# Substitutions in a minibinder against a CHK kinase-like domain-containing protein

The target is a CHK kinase-like domain-containing protein.

Target sequence: MSGLRIPSGLQDITPCWLTRALNGGGRQAGASVRGYSVEAIAEGKGFMSQLFRLRLDYDSGPAELPQTMIVKLPSADPQLRTIFDRLGQNKREVRFYIELASNVLLQTPRGYYCGIDPANGNTVLILEDMSYARQGDSVAGCSLDEARRCIGQLARFQAAWWNSPLLDRYDWMPLKDAEAFVYQEMYAGAWESLVRKAGVGMPPKLRHLGDRLAPEVHRLKTQLSKSPRTIVHGDFRLDNCFFSTSGDCQSVTVIDWEFCGRGRGAYDVATFISETFSPEQRKKEEPGLLHEYHSILEDNGVSGYPFDECLHDYRLSMLEVFVFWIVTGGYCDYEDERAKRYLRNTLERLDAAISDLASTEAVGLQ

Starting binder sequence: SDTRRERRDDYRRFQNNARAQLKQARDALEDAYDAYQSDPTEESRRLYALYLFQFIYIVRFLKRLLRIFRFAAR

This is the structural model for those sequences.
Amino acid sequence: MSGLRIPSGLQDITPCWLTRALNGGGRQAGASVRGYSVEAIAEGKGFMSQLFRLRLDYDSGPAELPQTMIVKLPSADPQLRTIFDRLGQNKREVRFYIELASNVLLQTPRGYYCGIDPANGNTVLILEDMSYARQGDSVAGCSLDEARRCIGQLARFQAAWWNSPLLDRYDWMPLKDAEAFVYQEMYAGAWESLVRKAGVGMPPKLRHLGDRLAPEVHRLKTQLSKSPRTIVHGDFRLDNCFFSTSGDCQSVTVIDWEFCGRGRGAYDVATFISETFSPEQRKKEEPGLLHEYHSILEDNGVSGYPFDECLHDYRLSMLEVFVFWIVTGGYCDYEDERAKRYLRNTLERLDAAISDLASTEAVGLQ
Amino acid sequence: SDTRRERRDDYRRFQNNARAQLKQARDALEDAYDAYQSDPTEESRRLYALYLFQFIYIVRFLKRLLRIFRFAAR
């Protein structure tokens, strides 16, 4: 939106500002906003970004005007804002909506206005409110039919970008190995802490793997960064999926693109499957879901990528999910009983998946 | 029993613990930044970058845990 100032906070999002934003950028020509009421969304409030639900009141406009919208602004804390800006974290999701969302086959929330201030790095996202749909829950899991819909939409999306030379234009989406030194430096301390915090809940085979995996972290990330590359959501899990039904049409809308990257597509499949299913259900459904993912890639133009390579990428990706848990989960507090259960369930799922896939053989460990 | 009230109390406690963890990580990052500003070497730059990414990973993971507790957001 040329000429429209990017707000520094909700106080700058006036009815006049919204009217201009909707008429120039959001395909809502003829809208006139009289006012709005605000509901703060508790999830994520005060950590990385501010989330607000606006309930709009219009003077005039076309019949299709939204009743509510989601506004996403950078953290209200100036120090956190500076930190996130240094890493480009707030900009990555906004760039996804500006540069990619209209050209991807995977359904995303409609972007009514998305902007970055080039002078100061302030950002704003004004998005479709998905409250009409059911948000997934990784703890509860989903039906096989829902999992197939998520994996299918992921596969079609990834096929469209599969090994595309256009990926070089999106260098703001990192490769997996761009952060390898961080993982290597943090690994030993994070692992020691995670083992201590998990206690008797640390499965013995997973413990043995974690004790030996540190030297392989860089090579693992390099393998997952090699061509063929595609766009990777980076956090493809049920909590980021909204399910809706309209007549015979069932759809999945995927949110939270702030960790999107470039790399081997199977990483998203490994994240999804390991976060969705109990070990028993995963063992039953994993082969079919992985074959379906690969079949849809082929049906959508991916060639030269045999199933054995896809399986190898998936086996490596399951180890990468474990490395992510080590490096990030090792620094978290699990004294709350619900957090302890989540940790133990996750470790159990990773232990079973890595063992069943023989993922250690994929990196040459026994 | 008041299971819904208990879950809201758990959620509030977790949020407070998460904020304390973030403060500790932020303080470490600011120390690394100050060290880099005072003596910009390859090593101090590398350590600053390390703590920047570490902070983001902690935030990302805490965000996941908060979703586990989000019953009270209804």

All structures and changes in binding described here are predictions, not measurements.

## Design 1: Q21K

Q21K leaves computed binding about the same. In the binder's first helix, Gln21 rests against target Cys332 and Asp333 and hydrogen-bonds to the Asp333 backbone. Lysine makes a salt bridge with that aspartate instead, while binder Asp10 loses its bridge to target Arg338. Gains and losses may cancel, and the starting binder remains the current lead.

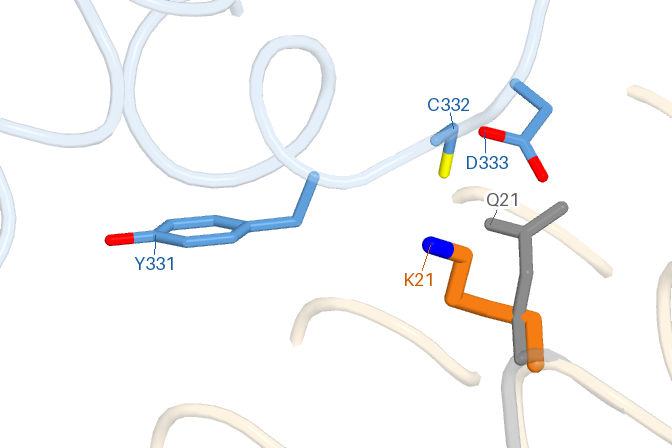
Q21K beside target Tyr331, Cys332 and Asp333, with the old side chain gray, the new one orange and target residues blue. These views use one predicted model apiece and draw its polar contacts as dashes; some don't hold up in repeat predictions, and the text doesn't count them.

## Design 2: L29Q

With L29Q, the design ranks level with the current lead and is set aside. Both side chains at this first-helix position lie against target Ile83. Glutamine adds a hydrogen bond to target Arg86, but binder Tyr48 loses its own bond to that arginine, so one interaction may simply replace another.

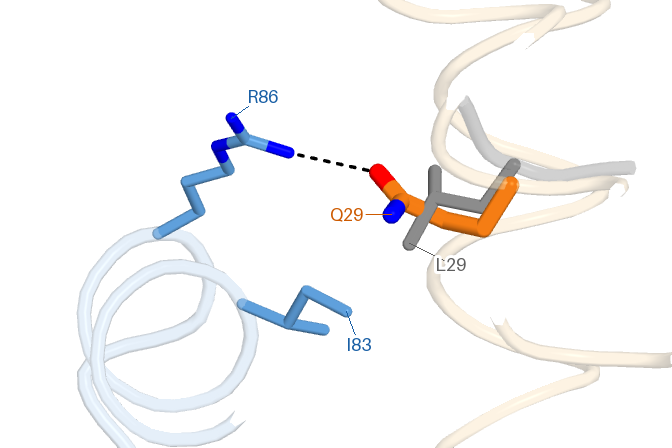
L29Q with target Ile83 and Arg86.

## Design 3: E30Q

E30Q makes little difference to computed binding and is not kept. Binder Glu30, in the first helix, hydrogen-bonds to target Gln79, whereas the neutral glutamine only grazes it. That bond appears dispensable in the starting binder.

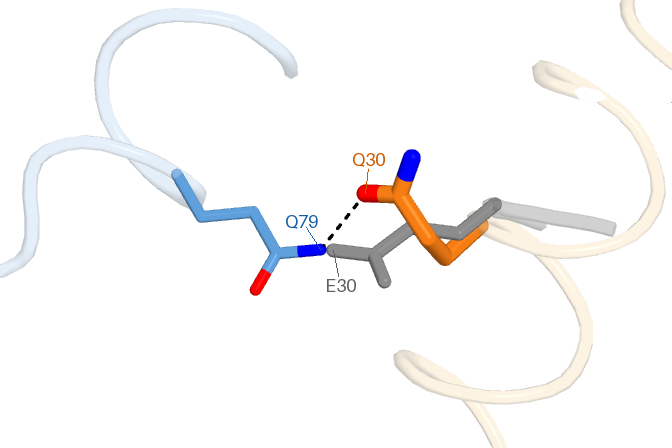
E30Q next to target Gln79.

## Design 4: E30D

The ranking holds steady with E30D, so the current lead stays. Aspartate preserves the charge but is one carbon shorter, and it too gives up the hydrogen bond to target Gln79 without evident cost.

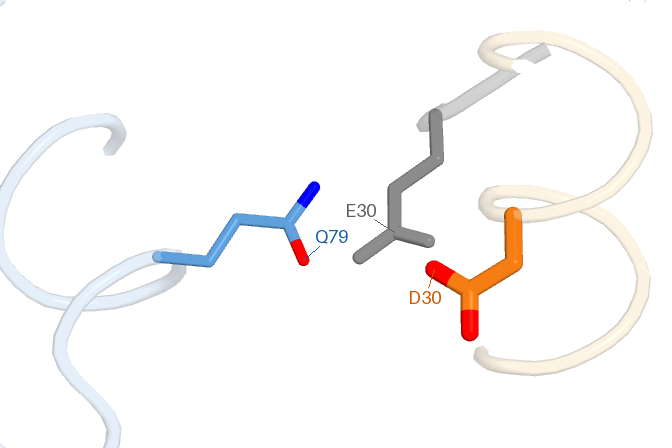
E30D next to target Gln79.

## Design 5: L66R

Computed binding goes up sharply with L66R, and this design becomes the current lead. In the binder's second helix, Leu66 contacts target Phe47. Arginine keeps that contact and also reaches target Glu43. It plausibly suits this spot because its long hydrocarbon stem can lie against an aromatic ring while its positive tip approaches an acidic neighbor.

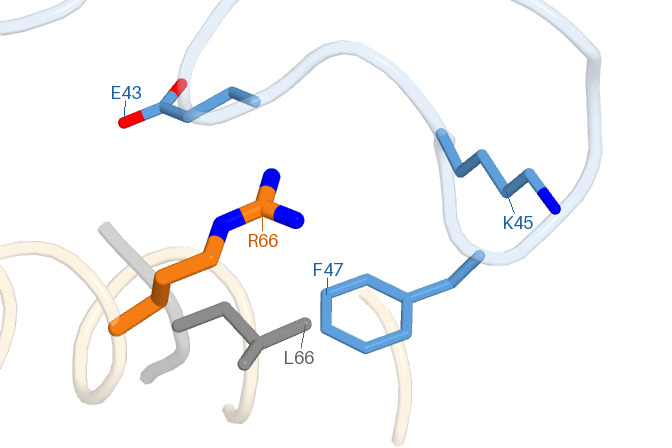
L66R among target Glu43, Lys45 and Phe47.

## Design 6: R60T

R60T ranks far lower than the current lead and is discarded. From the second helix, binder Arg60 forms a salt bridge with target Asp235, hydrogen-bonds to the target backbone at Gly234, and lies against target Phe259 and Phe324. The short, uncharged threonine retains only the Phe259 contact, suggesting that this site depends on reach and positive charge.

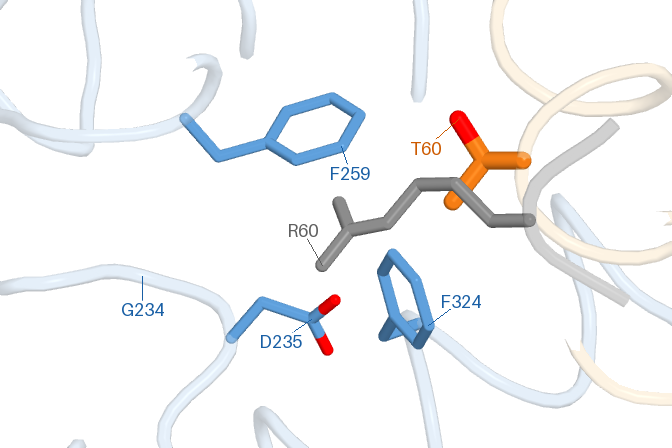
R60T with target Gly234, Asp235, Phe259 and Phe324.

## Design 7: E30Q

When E30Q is made in the binder carrying Arg66, computed binding goes down, so glutamate stays. Here binder Glu30 touches target Gln79 and sits near the like charge of target Asp77. Glutamine should relieve that repulsion, but it holds no lasting contact with the target. The contacts do not clearly explain why the same substitution was harmless earlier; its effect seems to depend on the surrounding sequence.

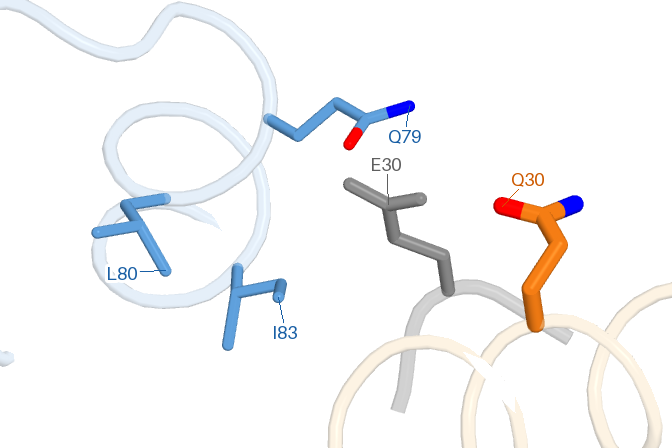
E30Q near target Gln79, Leu80 and Ile83.

## Design 8: D10E

D10E ranks higher and joins L66R in the current lead. At this first-helix position, either acid forms a salt bridge with target Arg338 while sitting near target Asp336, so the local contacts do not explain the gain. Elsewhere, binder Leu62, Ile68 and Phe69 pick up contacts with target Cys332, Val139 and Ala339, respectively. The longer side chain may let the second helix settle more closely.

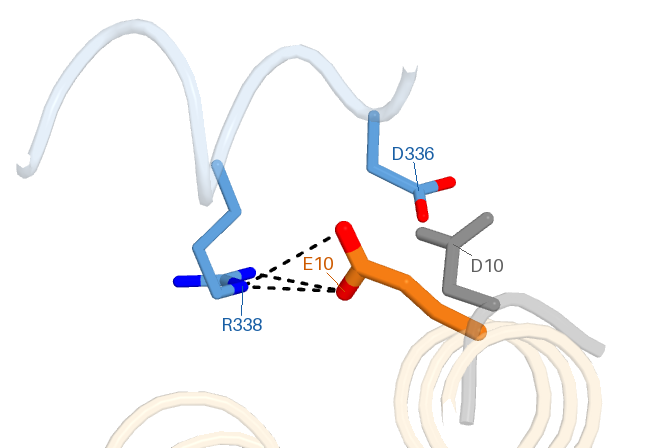
D10E beside target Asp336 and Arg338.

## Design 9: K23H

Computed binding is essentially unchanged by K23H, which is not carried forward. Binder Lys23, in the first helix, has no consistent partner on the target, and histidine only brushes target Asp77. The position appears peripheral.

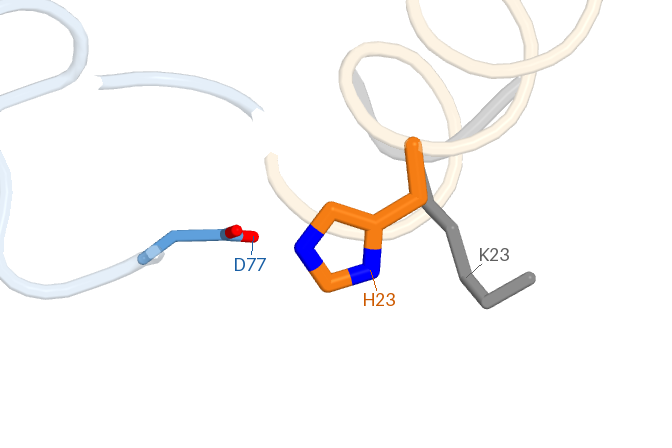
K23H near target Asp77.

## Design 10: R67S

The R67S design ranks alongside the current lead without replacing it. Binder Arg67, in the second helix, hydrogen-bonds to target Gln135 and the backbone of target Gly136, and forms a salt bridge with target Asp239. Serine offers just a hydrogen bond to that aspartate. Perhaps this is enough, or perhaps arginine's extra interactions only repay the cost of immobilizing a long, charged side chain.

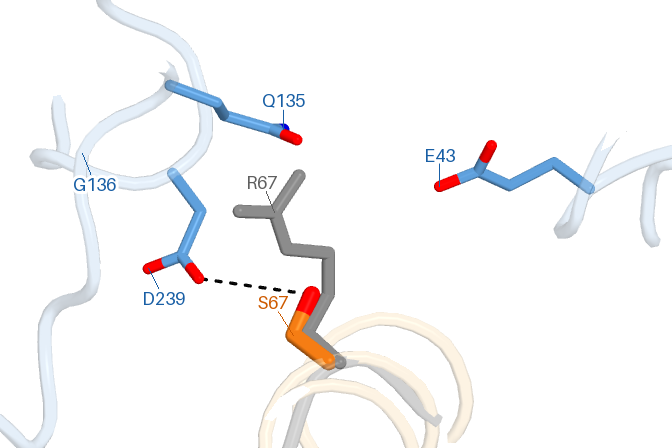
R67S with target Glu43, Gln135, Gly136 and Asp239.

## Design 11: Y33W

Y33W has no clear effect on computed binding, and tyrosine stays. On the first helix, binder Tyr33 leans on target Ile83 and Arg86 and hydrogen-bonds to the latter. Tryptophan loses the bond but extends onto target Thr82, so its broader ring may compensate.

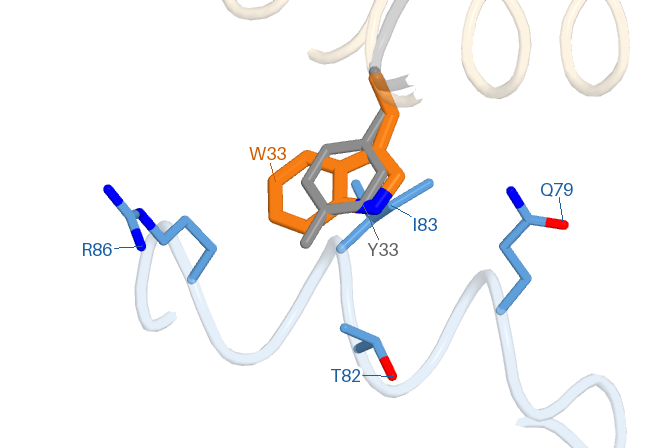
Y33W against target Gln79, Thr82, Ile83 and Arg86.

## Design 12: F53H, L62V and F71G

Together, F53H, L62V and F71G send computed binding down, and none is kept. All three remove hydrophobic surface from the binder's second helix. His53 still meets target Glu179 and Val182 but loses target Tyr183. Binder Val62 keeps target Phe47 but loses target Cys332, and binder Gly71 gives up the contact with target Asp137.

Thinner packing is a likely cause, and glycine may also destabilize the helix. The loss cannot be assigned to any one substitution.

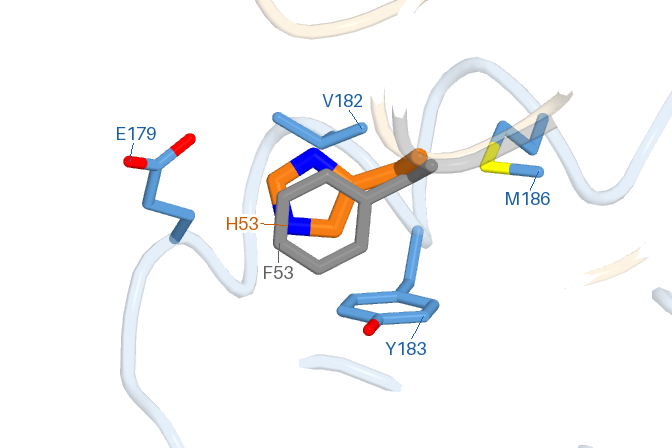
F53H with target Glu179, Val182, Tyr183 and Met186.

## Design 13: Y33H, R64Q and R67S

The combination of Y33H, R64Q and R67S ranks lower, leaving the current lead in place. Binder His33 loses target Ile83 and scarcely reaches target Arg86. In the second helix, replacing binder Arg64 removes salt bridges to target Asp235 and Glu275, although glutamine hydrogen-bonds to target Tyr342. Binder Ser67 again bonds to target Asp239. Since R67S alone is neutral, suspicion falls on the other two substitutions, which this design cannot separate.

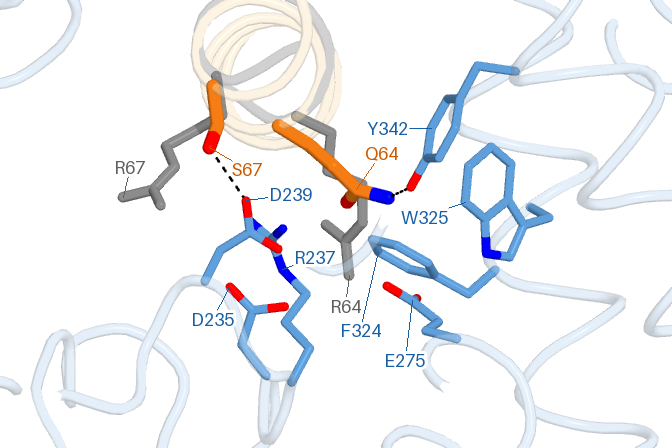
R64Q and R67S among target Asp235, Arg237, Asp239, Glu275 and Tyr342.

## Design 14: L62F, F69Y and F71I

With L62F, F69Y and F71I, computed binding stays about level, and the set is not adopted. Along the second helix, binder Phe62 preserves contacts with target Phe47 and Cys332, and binder Ile71 still touches target Asp137. Binder Tyr69 gains a hydrogen bond to target Asp336 but loses contact with target Ala339. These positions seem to tolerate exchanges among bulky side chains, though opposing effects could be hidden.

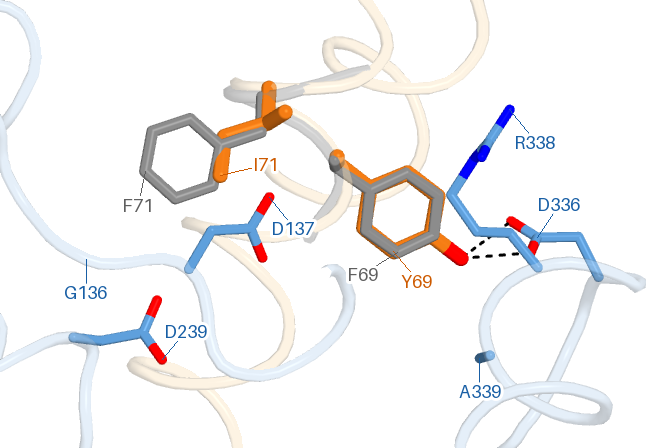
F69Y and F71I with target Asp137, Asp336, Arg338 and Ala339.

## Design 15: R64Q

On its own, R64Q ranks lower and is dropped. Binder Arg64 bridges target Asp235 and Glu275 and lies against target Phe324, Trp325 and Tyr342, despite the nearby positive charge of target Arg237. Glutamine hydrogen-bonds to that arginine but forfeits both salt bridges and the phenylalanine and tryptophan contacts. Those losses apparently outweigh the relief from repulsion, and they could account for the decline in design 13.

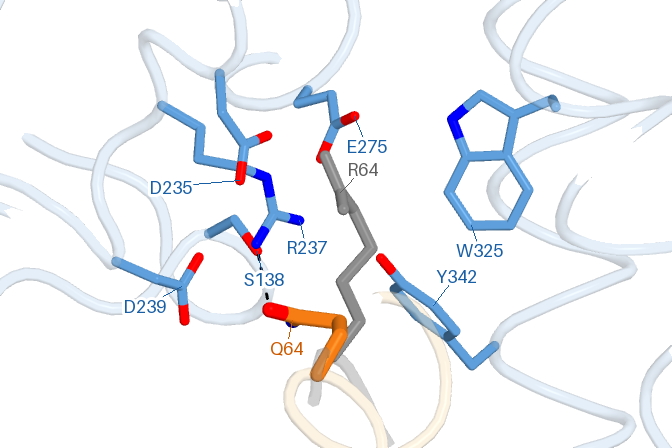
R64Q surrounded by target Asp235, Arg237, Glu275, Trp325 and Tyr342.

## Design 16: A49L, L50F and Q54K

Computed binding goes up with A49L, L50F and Q54K, and all three enter the current lead. They sit early in the second helix. Where binder Ala49 hardly reaches target Phe181 and Val182, leucine settles against both and against target Leu87. Binder Phe50 keeps target Met186 and adds target Glu185 and Tyr331. Binder Lys54 still touches that tyrosine but loses glutamine's hydrogen bond to it, along with the contact to target Met186.

Fuller coverage of this largely hydrophobic patch is a reasonable explanation, but the credit belongs to the group.

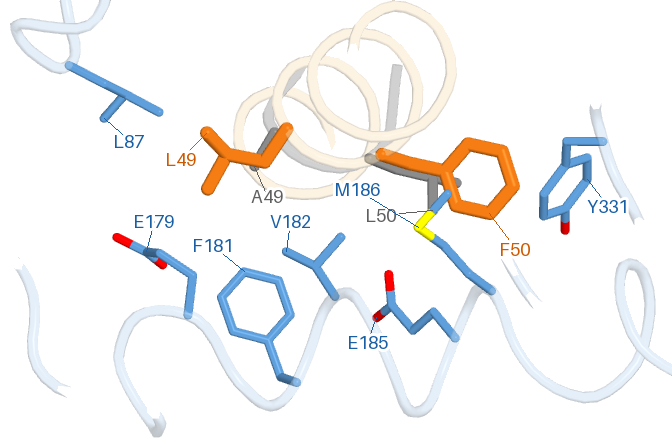
A49L and L50F with target Leu87, Phe181, Val182, Glu185, Met186 and Tyr331.

## Design 17: K23H, L29A and Y57G

K23H, L29A and Y57G together leave the ranking about where it was, and the current lead stands. Binder His23 only skims target Asp77, and binder Ala29 nearly loses target Ile83. In the second helix, binder Tyr57 contacts target Tyr183, Phe324, Val327 and Thr328, and almost all of this disappears with glycine.

New contacts from binder Phe14 and Ala18 to target Phe47, and from binder Leu22 to target Leu80, might compensate. Even so, the contacts do not readily explain why so large a deletion of side chain is tolerated.

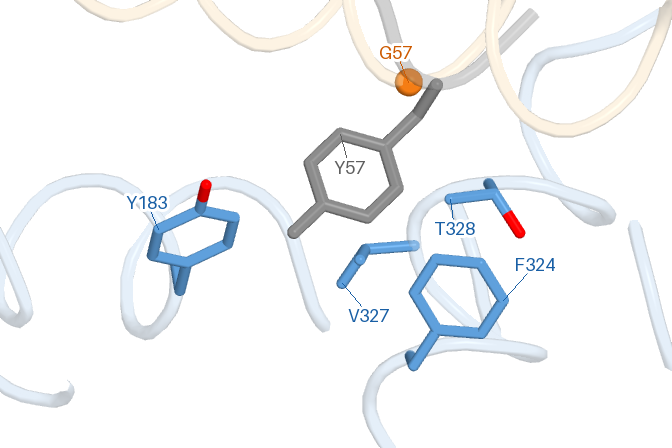
Y57G with target Tyr183, Phe324, Val327 and Thr328.

## The final binder: D10E, A49L, L50F, Q54K and L66R

Design 16 is the best overall. It ranks far higher than the starting binder, and its interface is predicted with confidence.

Final binder sequence: SDTRRERRDEYRRFQNNARAQLKQARDALEDAYDAYQSDPTEESRRLYLFYLFKFIYIVRFLKRLRRIFRFAAR

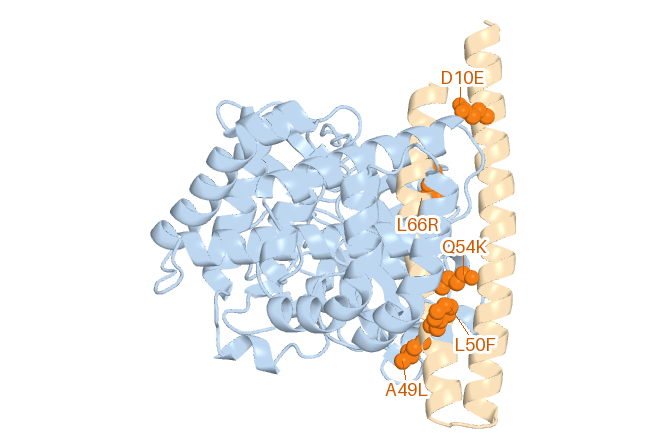
The whole final complex, with the target pale blue, the binder pale orange and the side chains that differ from the start as orange spheres.

## What this target wants from a binder

The predictions favor long, positive side chains at three positions on the binder's second helix. Arg60 and Arg64 reach target Asp235 amid aromatic side chains, with Arg64 also pairing with target Glu275. Binder Arg66 spans target Phe47 and Glu43.

They also favor hydrophobic bulk along that helix. Binder Leu49 and Phe50, introduced together with Lys54, join Phe53 over the target surface around Val182 and Met186. Binder positions 62, 69 and 71 accept other bulky residues as a set. On the first helix, glutamate is preferred to aspartate at position 10, opposite target Arg338, and to glutamine at position 30 once Arg66 is present.

Binder positions 21, 23, 29 and 67 tolerate the substitutions tried, as do position 33 with tryptophan and, in one combination, position 57 with glycine. Extensive contacts alone therefore do not mark a residue as essential. To preserve predicted binding, avoid shorter, neutral replacements for binder Arg60 or Arg64, and avoid shrinking positions 53, 62 and 71 together.